The target, a ribosomal L7/L12-like protein from Streptomycetaceae: MISQGVKITTRCEACGGVLILDTGQSIERGRLWWGTEGACQSCPVAWCEQDFGDATPEAIRQALLAEHGPARLRLTAPEASAVPVLRALREVHGLSLAQARALADELKTTSLVGTFVEMELVAARLRHHSVGVTVETSSG

The starting nanobody: QLQLVESGGGLVQAGGSMRLSCAASRNISKNGVGWHRQAPGKQRELVAKINREVPDYADSVKGRFTISRDNTKNTVYLQMNSLKVEDTAVYYCAAFSFHELRFYWGQGTQVTVSS

The site centered on target strand residues W34 to T36 and W47 to D51, flanked by helical A59 and I60 and a loop carrying E13. The binder's CDR3 laid F96, F98 and F103 across the strands and L101 against the helix, while CDR2 residues K49, N51 and R52 hydrogen-bonded to the target backbone. Numbering is sequential along each chain and follows no antibody scheme. All structures and binding effects described here were computed, not measured.

The first candidate combined N51P, R52G, F96R and F98M, and its predicted affinity was much lower than that of the starting design. It could not be placed reliably on the target. Proline and glycine removed CDR2 side chains that had engaged target Q50, D51 and F52, while arginine put a charge where F96 had lain against target W47. Either could have been costly, but the effects could not be separated.

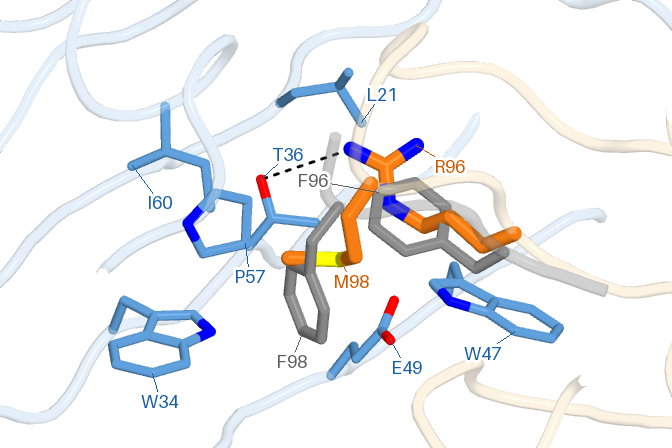
Binder F98M and F96R near target W34, T36, W47 and E49, with old side chains in gray, new ones in orange and target residues in blue. Dashes in these pictures mark polar contacts in a single prediction; the text goes by what most predictions agree on, which may be fewer bonds.

F96M alone left predicted affinity about the same. Methionine covered target T36, W47 and E49 just as phenylalanine had, while binder F98 gained contact with target T36 and binder L101 with target T23. A flexible hydrophobic chain apparently served as well as a ring here. The starting design remained the parent.

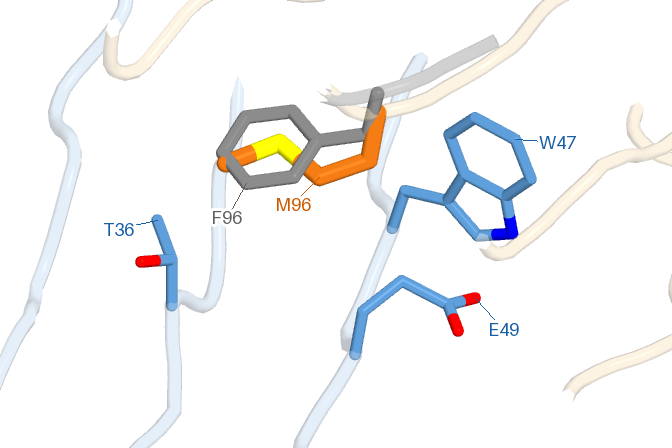
Binder F96M beside target T36, W47 and E49.

Together, N51D, R52N, L101P and R102K were predicted to impair binding severely. No dependable pose emerged. In the parent, R52 and R102 had formed salt bridges with target D51 and E13, and L101 had rested on target A59 and I60. Making CDR2 more negative beside an acidic strand and constraining CDR3 with proline were both plausible causes.

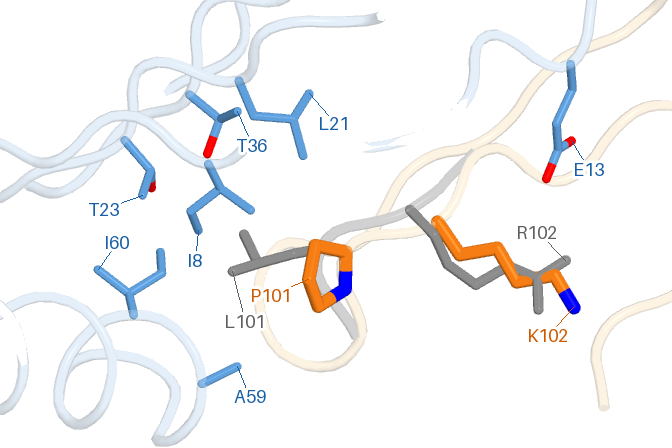
Binder L101P and R102K, laid onto the parent's pose near target E13, L21, A59 and I60.

H99N made no appreciable difference to predicted affinity and was not kept. Histidine had only grazed target P57 and A59, and asparagine did likewise while also brushing E58. Such a peripheral side chain probably had little to contribute in either form.

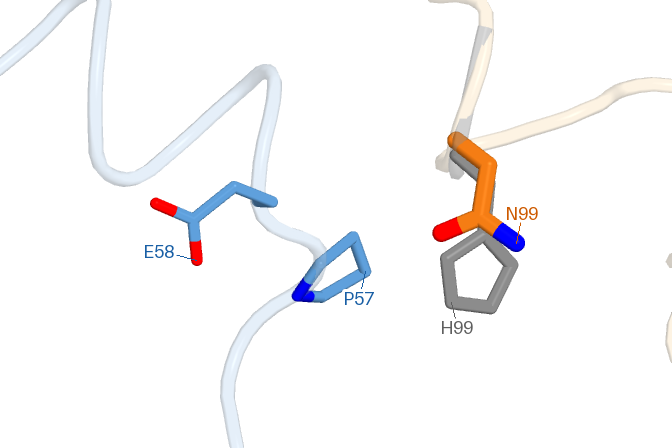
Binder H99N beside target P57 and E58.

With F96N, L101H, R102H and F103V, predicted affinity was far lower. The complex could not be modelled with confidence. The parent's F96 and F103 had covered target W47, its L101 had met the helix, and its R102 had paired with target E13. Smaller or more polar replacements probably stripped too much hydrophobic surface from CDR3, though no single substitution could be blamed.

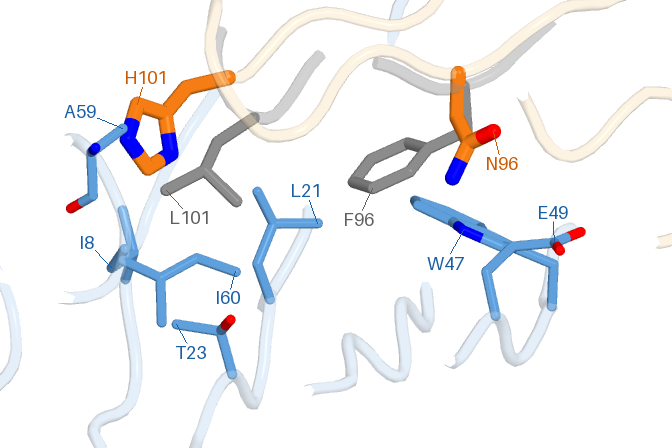
Binder L101H and F96N, laid onto the parent's pose near target W47, E49, A59 and I60.

The candidate carrying F96M, F98L, H99E and F103L was predicted to improve binding and became the parent. Binder M96 and L103 preserved the contacts of the rings they replaced, and E99 stayed at the margin. L98 settled on target G35, T36, E49 and Q50, giving up phenylalanine's reach to W34, D51 and P57. The backbone of binder G32 gained a hydrogen bond to target E49, and binder L101 reached target T23. Meanwhile, binder N51 and R52 lost their hydrogen bonds to the target backbone, and R102 lost its salt bridge. Aliphatic side chains may have seated CDR3 well enough to outweigh those losses, but the gain belonged to the set as a whole.

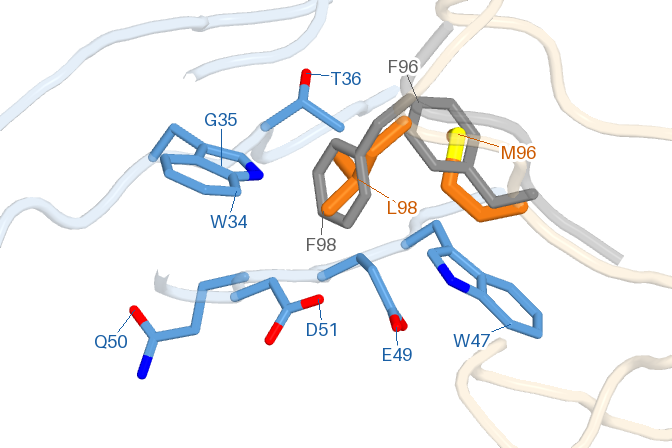
Binder F98L and F96M against target W34, G35, T36, W47, E49 and Q50.

On this new parent, L103R lowered predicted affinity. Arginine retained leucine's contact with target W47, reached L19, and formed both a salt bridge and a backbone hydrogen bond with E13. Binder N51 and R52 also regained their bonds to the target backbone, although the bond from binder G32 and framework contacts with target A14 and C43 disappeared. The contacts did not readily explain the result; the cost of drawing a charged group out of water was one possibility.

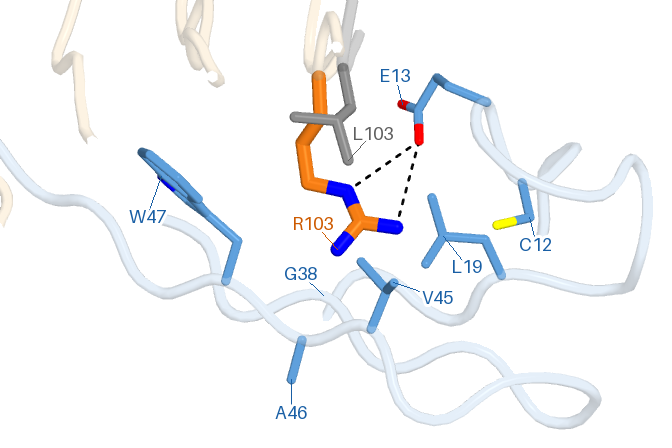
Binder L103R among target E13, L19, V45 and W47.

Predicted affinity was higher with L101I, which was carried forward. Both isomers touched target T23, A59 and I60, but isoleucine exchanged target T36 for I8 and L21. Binder K49 also came to rest against target W47. Branching closer to the backbone seemed to fit this hydrophobic patch between strands and helix better, with no change in side-chain size.

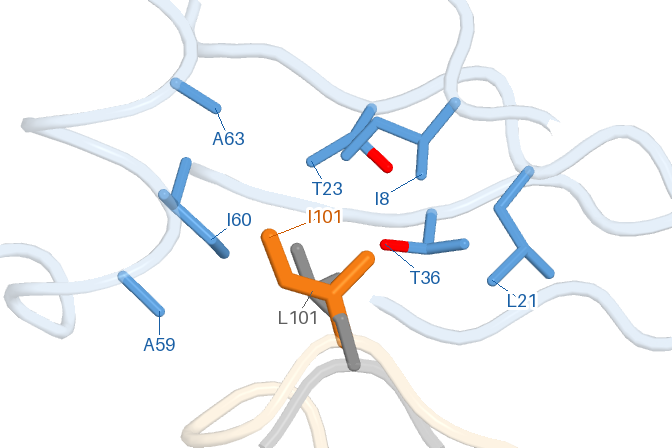
Binder L101I among target I8, L21, T23, T36, A59 and I60.

The combination of S29A, M96F, L98F and E99D was predicted to impair binding. Binder position 29 had no stable contact before or after, position 96 kept the same partners, and D99 merely skimmed target P57, against which E99 had by then settled. F98 spread onto target W34, D51, P57 and I60 but left T36. The hydrogen bond from binder G32 was lost, as were framework contacts with target W47 and C43, suggesting that the restored rings shifted how the binder sat.

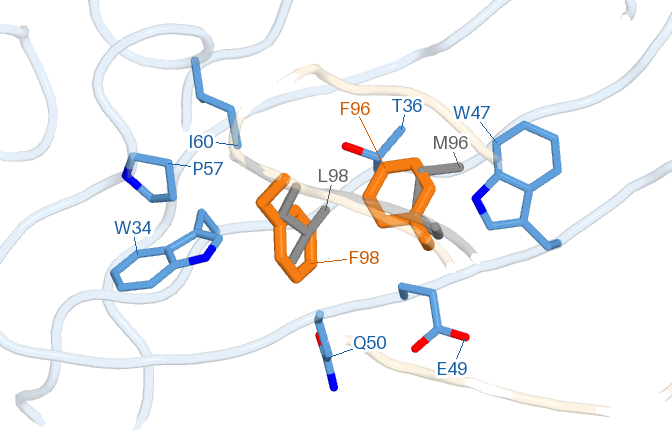
Binder L98F and M96F near target W34, T36, W47, E49 and P57.

L103Q left predicted affinity essentially unchanged, so the parent kept leucine. Glutamine stayed on target W47, touched C12 and E13, and hydrogen-bonded to the backbone of R11 and E13. Elsewhere, binder M96 replaced I101 on target L21, and binder W105 gained contact with target W47 as binder H36 and K49 lost it. The new polar bonds may only have repaid the cost of desolvation and rearrangement.

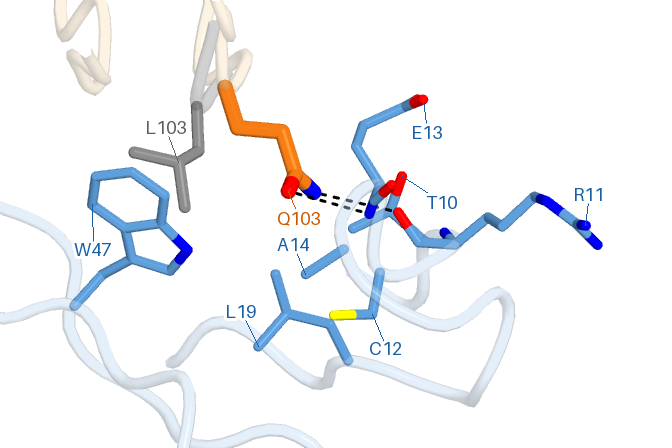
Binder L103Q beside target R11, C12, E13 and W47.

L98F on its own gave a much lower predicted affinity. The ring again reached target W34, D51, P57 and I60 at the expense of T36, and binder G32 again lost its bond to target E49. Binder K49 traded contact with target W47 for a salt bridge to E49, and binder N51 bonded to the backbone of target Q50. This isolated the preference for leucine in this parent: the ring touched more of the target but probably seated the binder less well. The milder loss when L98F came with S29A, M96F and E99D suggested that its cost depended on the surrounding residues.

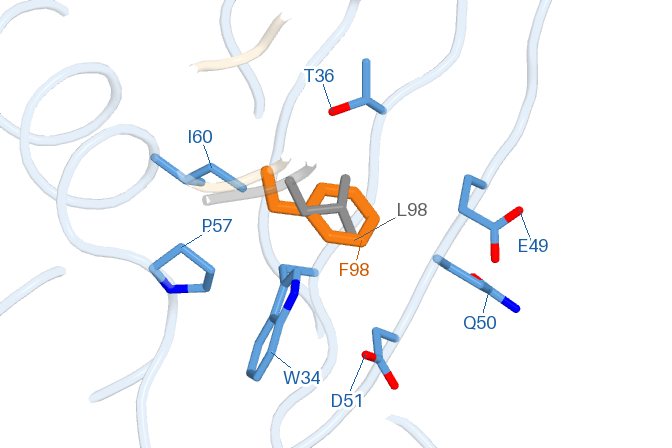
Binder L98F against target W34, T36, E49, Q50, D51, P57 and I60.

N51S was predicted to improve binding, and this candidate became the parent. Asparagine had been hydrogen-bonding to target E49, and serine did the same. No contact was gained, while the bond from binder G32 and the contact of binder Q43 with target C43 were lost, so the contacts left the improvement unexplained. A shorter donor may have made the same bond with less strain. The G32 bond was evidently dispensable.

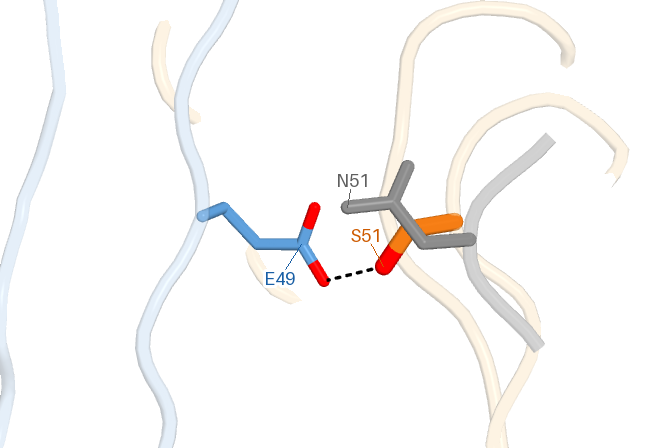
Binder N51S beside target E49.

Predicted affinity was far lower for the candidate with G32K, S51I, L98I and E99R. Binder K32 reached target W47 and the backbone of C48, where glycine had offered little, but binder K49 lost its hold on W47. I51 could not replace serine's hydrogen bond to target E49, I98 lost target T36, and R99 remained on target P57. The missing bond or crowding by the new lysine could each have contributed.

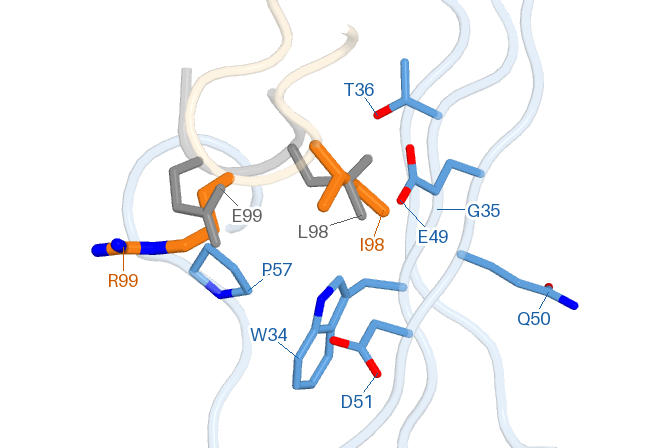
Binder L98I and E99R near target W34, T36, E49, Q50 and P57.

S51T, E99D, I101T and R102E were jointly predicted to impair binding greatly. With no trustworthy pose, only the parent's contacts offered clues. Threonine at binder position 101 would bring a hydroxyl to the nonpolar patch around target I8, L21 and I60, and glutamate at 102 would place a negative charge near target E13.

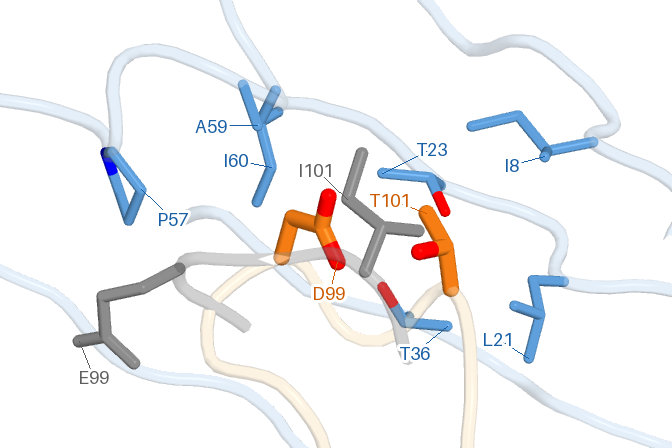
Binder I101T and E99D, laid onto the parent's pose near target I8, L21, P57 and I60.

A candidate with K49F, S51A, R52F and L98D had much lower predicted affinity. Its placement on the target was uncertain. The substitutions removed serine's hydrogen bond to target E49, arginine's salt bridge to target D51 and the lysine that had bonded to the backbone of target C48. They also put an aspartate where leucine had lain against target E49, so the combination probably suited this acidic strand poorly.

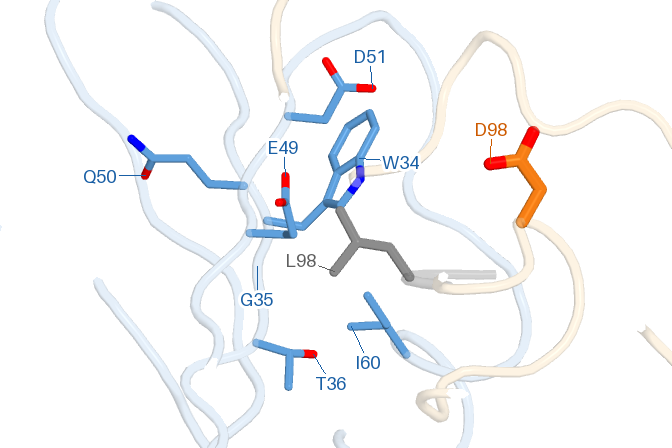
Binder L98D, laid onto the parent's pose near target W34, T36, E49 and D51.

The best design was the N51S candidate, which also carried F96M, F98L, H99E, L101I and F103L: QLQLVESGGGLVQAGGSMRLSCAASRNISKNGVGWHRQAPGKQRELVAKISREVPDYADSVKGRFTISRDNTKNTVYLQMNSLKVEDTAVYYCAAMSLEEIRLYWGQGTQVTVSS

Its predicted affinity was much higher than that of the starting nanobody, and its interface was modelled with confidence.

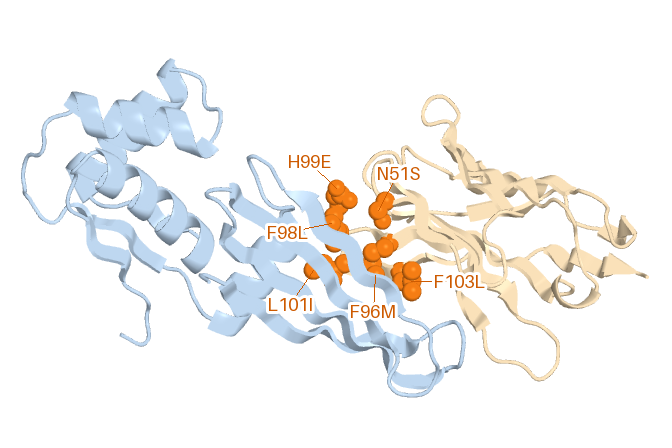
The whole final complex, with the target in pale blue, the binder in pale orange and side chains that differ from the start as orange spheres.

The predictions favored a hydrophobic, aliphatic CDR3 face: M96 over target T36, W47 and E49; L98 across target W34 to T36, E49 and Q50; I101 among target I8, L21, T23, A59 and I60; and L103 on target L19 and W47. The clearest preferences were leucine over phenylalanine at 98 and isoleucine over leucine at 101. Methionine and phenylalanine were comparable at 96 in the starting design, glutamine was tolerated at 103, and peripheral position 99 showed no preference when changed alone.

Beside that face, the predictions favored a polar CDR2, with a small hydrogen-bond donor, S51, facing target E49. Binder K49 and R52 held the backbone of target C48 and the charge of target D51, although neither was varied alone, and framework residues H36, Q43, R44 and W105 rounded out the interface. The predictions argued against phenylalanine at 98 within the aliphatic face, arginine at 103, and combinations that made the CDR3 core polar or stripped CDR2 of its donors and positive charge. Side-chain fit appeared to matter more to predicted affinity than added contacts.